Our target is Pre-mRNA-splicing factor 18.

Target sequence: MDIITKFLKFLLGVWAKELNAREDYVKRSVQGKLNSATQKQTESYLRPLFRKLRKRNLPADIKESITDIIKFMLQREYVKANDAYLQMAIGNAPWPIGVTMVGIHARTGREKIFSKHVAHVLNDETQRKYIQGLKRLMTICQKHFPTDPSKCVEYNAL

Starting minibinder: MKTRKELYDEFVKEMNEKFANITPKLREYMDLQLEVIRKSSDPKALLRVSLKILGKVEDKDFANFLKITAAIFGLVGKIQKADEENQ

Co-folded model of the target and the binder:
């Protein structure tokens, strides 16, 4: 099983276990049902990603970006994971800083590459959905595996 | 040939029209990102604000947040390109 798939399924399981451990009255409340539905939706959003990984049909640059995000999460470097995530979500380059790619390299065609990648992501509903699923799991990962506040991101609650 | 101010003003008009029906909170976030670019075309400042918003944005606003953020980074690129052509 691909390391991306193994880790993301682990986080889905951690999240499901948390939700199932709640008292019955909480689980059956309006908010409790919404939380459970969100976790199930996230499983659904990620299923195409897992299929593409299994069939080796995921673009190599996207796979590399997700791998980097997961490496940062494994190191509990959540600020770095969040930075890598945003660059993937609005750009495709495995370049170190998105700002330098947008600003500095516009003259060399990097702006064109960056714009093309962003358009690709935003025009693909399946890809947008598993990108959103990954963001939700980053929130879950930090919640369950906290670290130094300087390495943590201020996430909204799911 | 358009000035920075003309590019910005046209872009803001387009964004307000395209995203007229977003949540009040997402509009607040969009206005924060636009304000950074109104005063400076510094991509690092925009990136820092955008990362803070990414952590806080609600699920219902996520798709629109990505569209808005990508568009604003695109504006920075257009301003930089226009500045190069005016050199």
């Amino acid at each position: 099983m691909d390391i991306i798939t193994k880790f993301l399924k682990f986080l889905l399981g951690v999240w499901a276990k948390e939700l199932n451990a709640r008292e019955d009255y909480v689980k059956r409340s309006v908010q409790g049902k919404l939380n459970s539905a969100t976790q199930k939706q996230t499983e659904s959003y990620l299923r195409p990603l897992f299929r593409k990984l299994r069939k080796r049909n995921l673009p190599a640059d996207i796979k590399e970006s997700i791998t980097d995000i997961i490496k940062f999460m494994l190191q509990r470097e959540y600020v770095k994971a969040n930075d890598a995530y945003l660059q993937m979500a609005i750009g495709n380059a495995p370049w170190p800083i998105g700002v330098t790619m947008v600003g500095i390299h516009a003259r060399t065609g990097r702006e064109k590459i960056f714009s093309k990648h962003v358009a690709h992501v935003l025009n693909d509903e399946t890809q947008r959905k598993y990108i959103q699923g990954l963001k939700r799991l980053m929130t879950i990962c930090q919640k369950h595996f906290p670290t130094d506040p300087s390495k943590c991101v201020e996430y909204n609650a799911l | 040939m358009k000035t920075r101010k003309e590019l910005y003003d046209e872009f803001v008009k387009e964004m307000n029209e395209k995203f007229a029906n977003i949540t009040p909170k997402l509009r607040e976030y969009m206005d924060l990102q636009l304000e950074v670019i109104r005063k400076s075309s510094d991509p690092k400042a925009l990136l820092r604000v955008s990362l803070k918003i990414l952590g806080k944005v609600e699920d219902k606003d996520f798709a629109n947040f990505l569209k808005i953020t990508a568009a604003i980074f695109g504006l920075v690129g257009k301003i930089q390109k226009a500045d190069e052509e005016n050199q």

Every structure and binding effect here is a computed estimate, and none has been tested by experiment.

## Trial 1: K44I

We begin with K44I, in the binder's third helix, where the lysine has no lasting contact with the target. Predicted affinity is essentially unchanged, so we keep the lysine. The isoleucine finds no partner either. The binder shifts, its F73 gaining target W95 and its K67 losing target L122, perhaps an even trade.

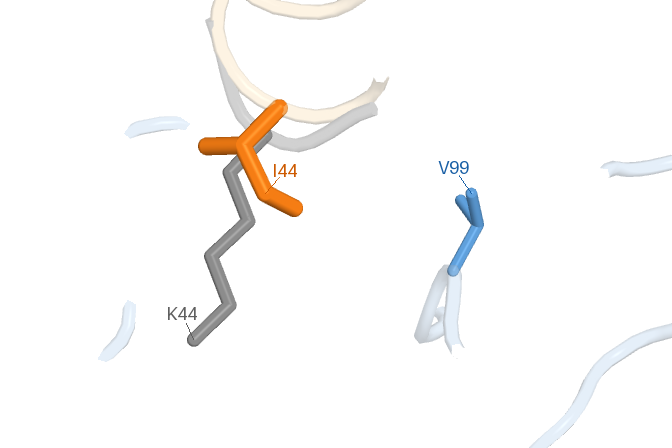
K44I near target V99, with the old side chain gray, the new one orange and the target residue blue. Here and below, any dashes link polar atoms that lie close in one sampled model; a bond that most other predictions lack is treated as absent in the text.

## Trial 2: P43L

Next door, P43L replaces a proline that also makes no steady contact. Computed binding goes up, and L43 enters the working design. The binder repositions, but leucine gains no stable partner. Proline lacks a backbone amide hydrogen and restricts the chain, so removing it may let helix 3 settle differently.

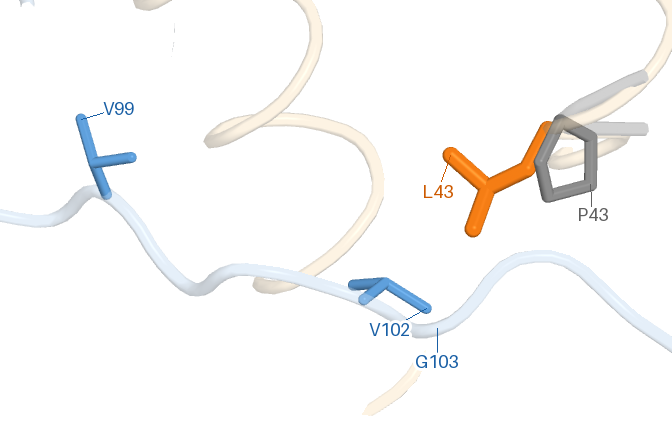
P43L with target V99, V102 and G103.

## Trial 3: L54I

Now consider L54I. This helix 3 leucine rests against target Y85, L86 and K135, and its backbone hydrogen-bonds to K135. The substitution is expected to hurt, and leucine stays. The variant cannot be placed reliably, so we have no new contacts to read. Possibly isoleucine, branching nearer the backbone, has an awkward shape for this site.

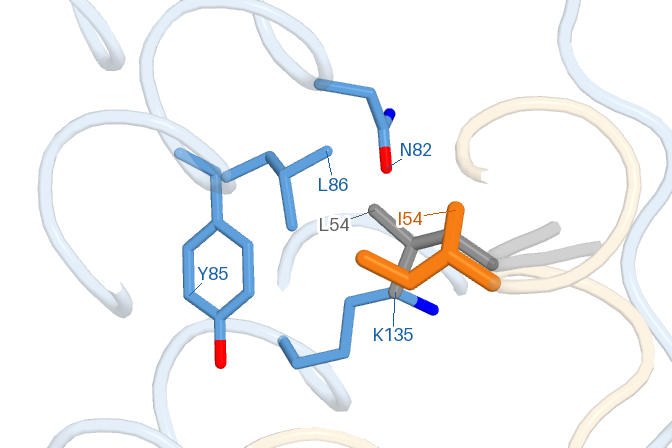
L54I with target N82, Y85, L86 and K135.

## Trial 4: G74I

In helix 4, G74I replaces a glycine that just grazes target V99. The modelled interaction gets stronger, and we carry I74 forward. The binder moves, and isoleucine brushes target V118. So light a contact may not be the whole explanation; replacing flexible glycine could also steady the helix.

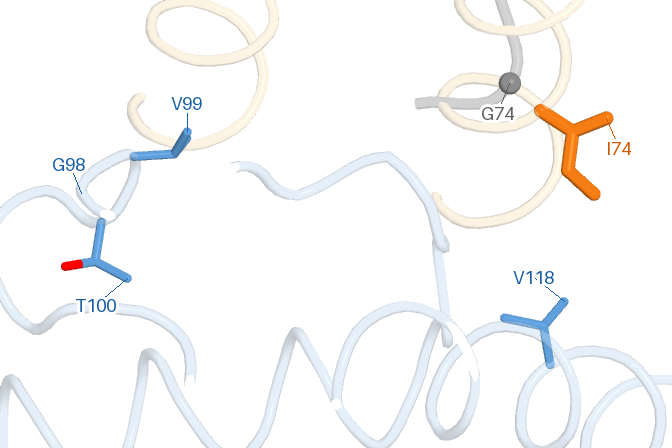
G74I with target G98, V99, T100 and V118.

## Trial 5: R48T/S50E

R48T/S50E alters helix 3, where the arginine lightly touches target M101 and the serine skims target L86. Predicted affinity decreases, so we take neither. In the shifted complex, T48 has no steady partner, E50 lies against target L86, and binder K56 meets target E154. A carboxylate beside leucine may be costly, though we cannot separate the two substitutions.

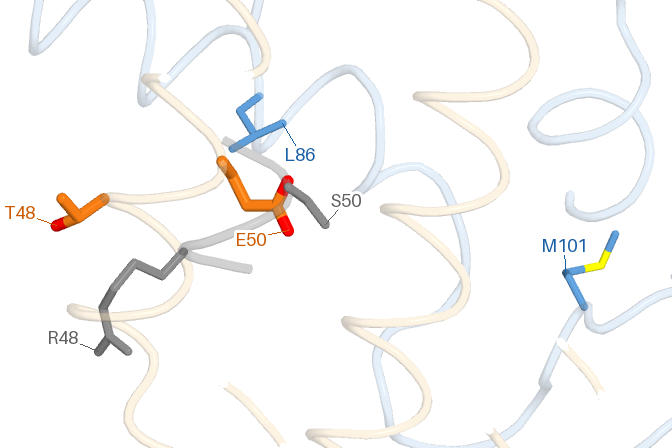
R48T/S50E with target L86 and M101.

## Trial 6: T69V/F73S

What about T69V/F73S? Both original residues lean from helix 4 onto target I90, and the phenylalanine also reaches target W95. Computed binding goes down sharply, and the working design stands. No dependable placement emerges for this variant. Losing an aromatic ring from a hydrophobic patch is a plausible cause, but the valine could contribute too.

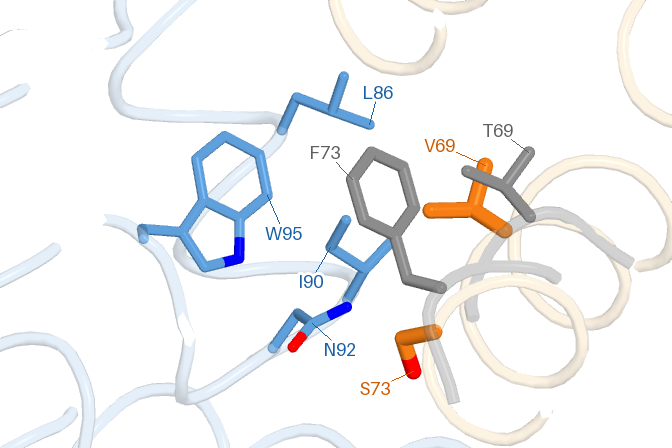
T69V/F73S laid onto the earlier design's pose, with target L86, I90, N92 and W95.

## Trial 7: A63D

A63D changes a helix 4 alanine that sits against target R128. The predicted effect is positive, and D63 is kept. Aspartate preserves that contact and adds a salt bridge, while the binder adjusts and its L66 also meets R128. Pairing a negative charge with this arginine is the likely benefit.

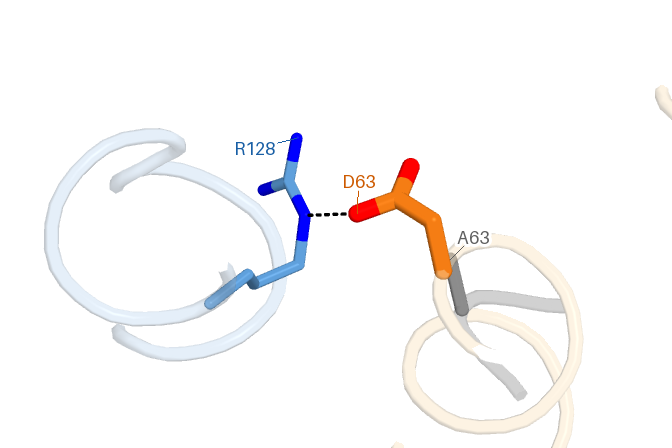
A63D with target R128.

## Trial 8: G55K

Back in helix 3, G55K replaces a glycine that shares a backbone-to-backbone hydrogen bond with target N156. The modelled interaction gets much weaker, so glycine remains. The bond survives and lysine contacts target V153, but binder L51 loses target N82, and binder K56 loses its salt bridge to target E154. A side chain here may crowd the neighboring interactions.

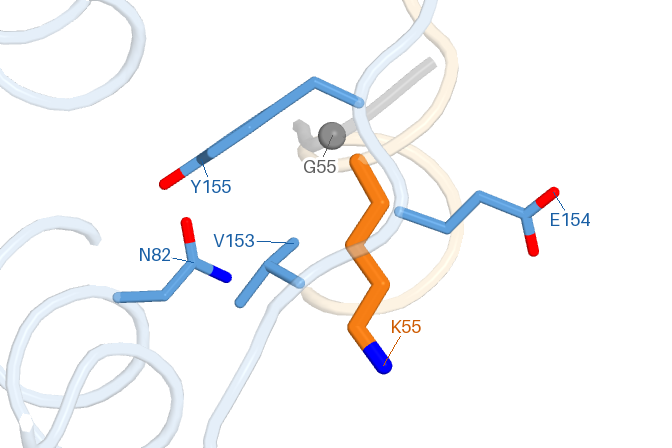
G55K with target N82, V153, E154 and Y155.

## Trial 9: R27Q

R27Q takes us to helix 2 and an arginine with no regular target partner. Computed binding holds level, and we retain arginine. Glutamine makes no lasting contact either, suggesting that this charge matters little to the interface.

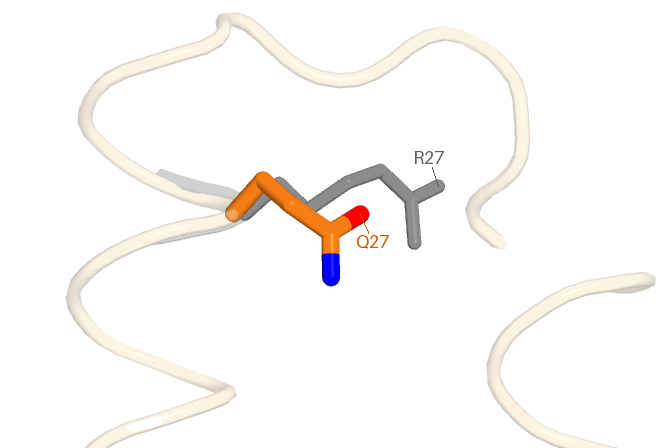
R27Q, with no target residue close enough to draw.

## Trial 10: E58K/L66F

In E58K/L66F, the loop glutamate starts out brushing target N156, and the helix 4 leucine rests on target R128. Together the substitutions are expected to hurt, and we leave them behind. K58 still brushes N156, while F66 spreads across target A89, I90, V121 and R128. The binder shifts, and its D63 loses packing against R128. The bulkier ring or the charge reversal could be responsible; notice that touching more residues need not improve a prediction.

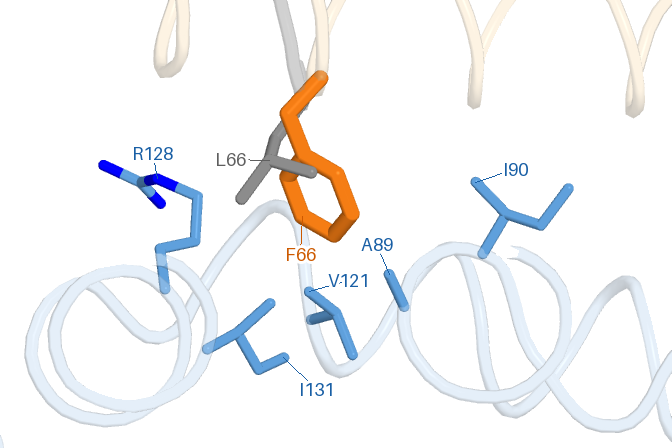
L66F with target A89, I90, V121, R128 and I131.

## Trial 11: L54F

L54F returns to the leucine lying against target Y85, L86 and K135. Predicted affinity decreases, and the working design keeps L54. Phenylalanine contacts target N82, Y85 and K135, giving up L86 and the backbone hydrogen bond. As the binder moves, its D63 and L66 lose their packing against target R128. Taken with isoleucine, this suggests the site needs leucine's shape as well as its hydrophobicity.

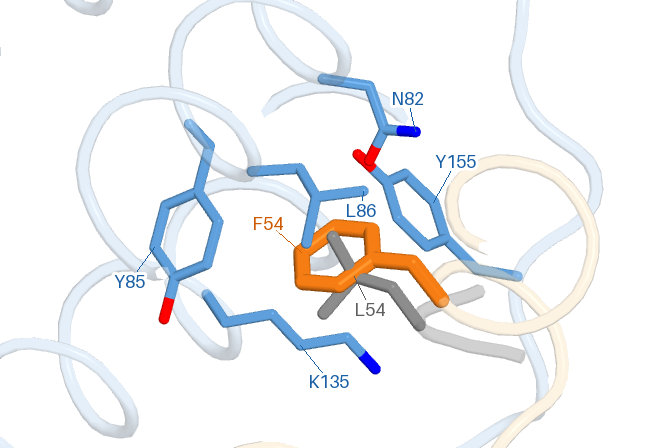
L54F with target N82, Y85, L86, K135 and Y155.

## Trial 12: V12A

Over in helix 1, V12A trims a valine that has no stable target contact. The predicted effect is neutral, so valine stays. Alanine also sits away from the interface, probably explaining the indifference, although binder L66 picks up target V121.

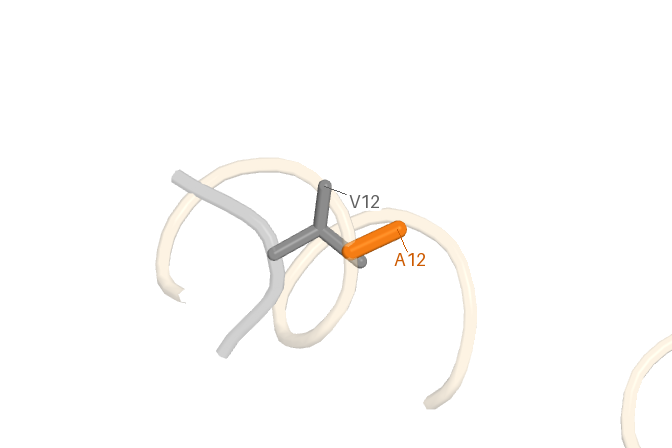
V12A, with no target residue near enough to show.

## Trial 13: A70V/A71L

A70V/A71L enlarges two helix 4 alanines: the first touches target L122, and the second has no steady partner. Predicted affinity increases, and both substitutions join the working design. V70 contacts target I90 and L122, and L71 also reaches L122. Binder F62 gains target I131 and binder L66 gains target A89, while binder D63 and T69 lose packing against R128 and I90, respectively. Fuller coverage of the hydrophobic surface probably helps, but the credit belongs to the pair.

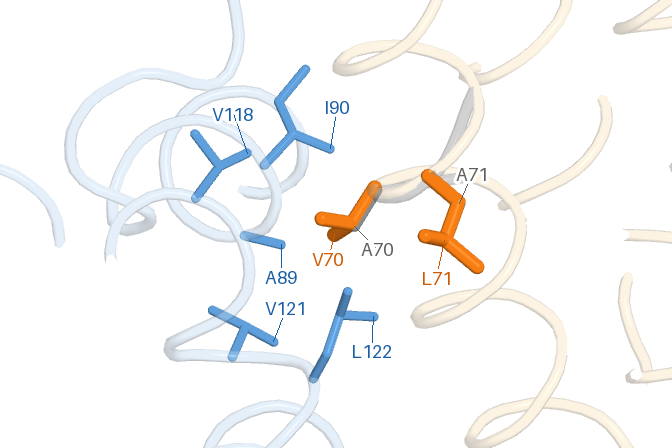
A70V/A71L, with the old binder laid onto the new pose beside target A89, I90, V118, V121 and L122.

## Trial 14: K81M

Farther along helix 4, K81M replaces a lysine without a consistent contact. The modelled interaction stays about as strong, and we keep lysine. Methionine does reach target R110, but resting against that flexible, charged side chain apparently adds little.

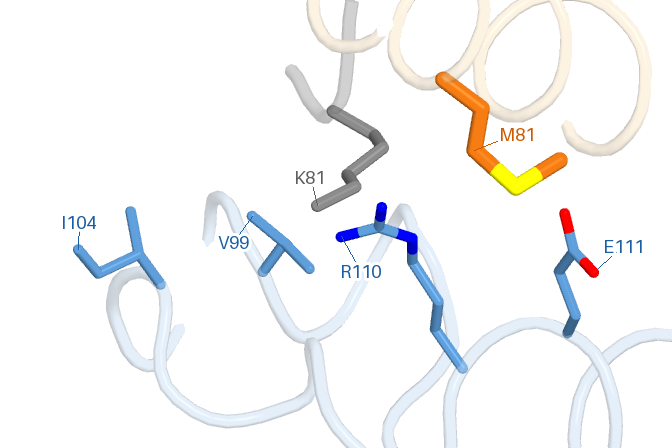
K81M with target V99, I104, R110 and E111.

## Trial 15: G55A/F62H

Now take G55A/F62H. The glycine bonds to the backbone of target N156, and the helix 4 phenylalanine nestles among target Y85, I131, Q132 and K135. Computed binding goes down, so neither is adopted. A55 preserves the backbone bond; H62 hydrogen-bonds to Y85 and touches Q132, but loses I131 and K135. Binder S50 and K56 gain contacts with target L86 and E154, respectively, while binder L51 loses target N82 and binder L66 loses target A89. The smaller, polar ring may fill its site poorly. Alanine may also contribute, since the same N82 contact disappears with G55K.

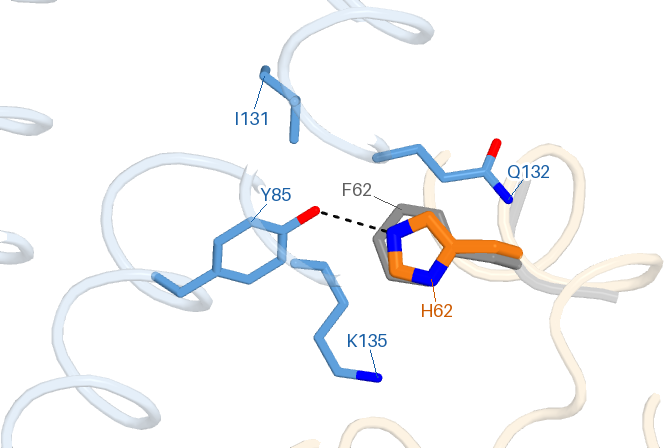
F62H with target Y85, I131, Q132 and K135.

## Trial 16: L43S

L43S revisits the helix 3 leucine, which still has no lasting target contact. Predicted affinity is about the same, and L43 remains. Serine finds no partner either. Since such different side chains fare alike, the earlier gain here probably comes from removing proline.

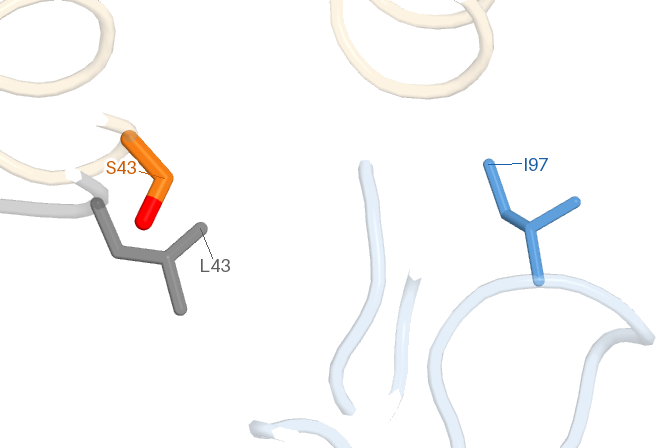
L43S with target I97.

## What this target wants

Our best design carries P43L/A63D/A70V/A71L/G74I. Its predicted binding is far stronger than the starting design's, and its interface is modelled with confidence.

Final sequence: MKTRKELYDEFVKEMNEKFANITPKLREYMDLQLEVIRKSSDLKALLRVSLKILGKVEDKDFDNFLKITVLIFILVGKIQKADEENQ

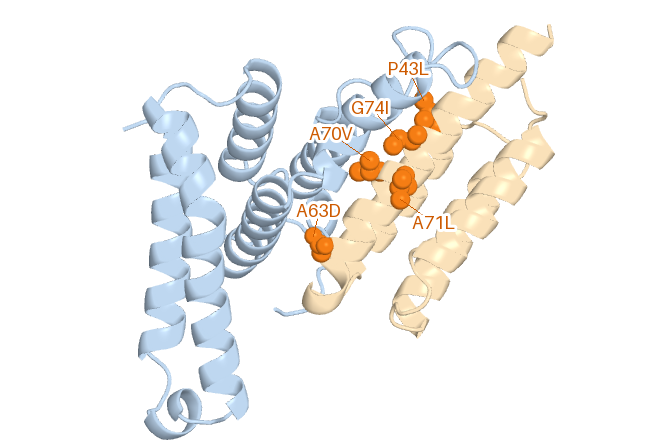
The final complex, with the target pale blue, the binder pale orange and side chains that differ from the start as orange spheres.

So what do the predictions favor? On binder helix 3, they favor leucine at 54 against target Y85, L86 and K135. Binder L51, never varied, covers target N82, D83 and L86, while the backbones of binder G55 and K56 bond to target N156. Glycine looks safest at 55.

On helix 4, they favor a hydrophobic face: F62 by target Y85 and I131, L66 by target A89 and V121, V70, L71 and F73 across the target's I90 and L122 patch, and I74 against target F114 and V118. Acidic residues complement that face, with D63 pairing with target R128 and the unvaried D59 with target R136. Away from the contacts, position 43 does better with leucine or serine than with proline.

The predictions argue against isoleucine or phenylalanine at 54, and strongly against lysine at 55. With less certainty, because each comes from a paired substitution, they also discourage glutamate at 50, histidine at 62, phenylalanine at 66 and serine at 73.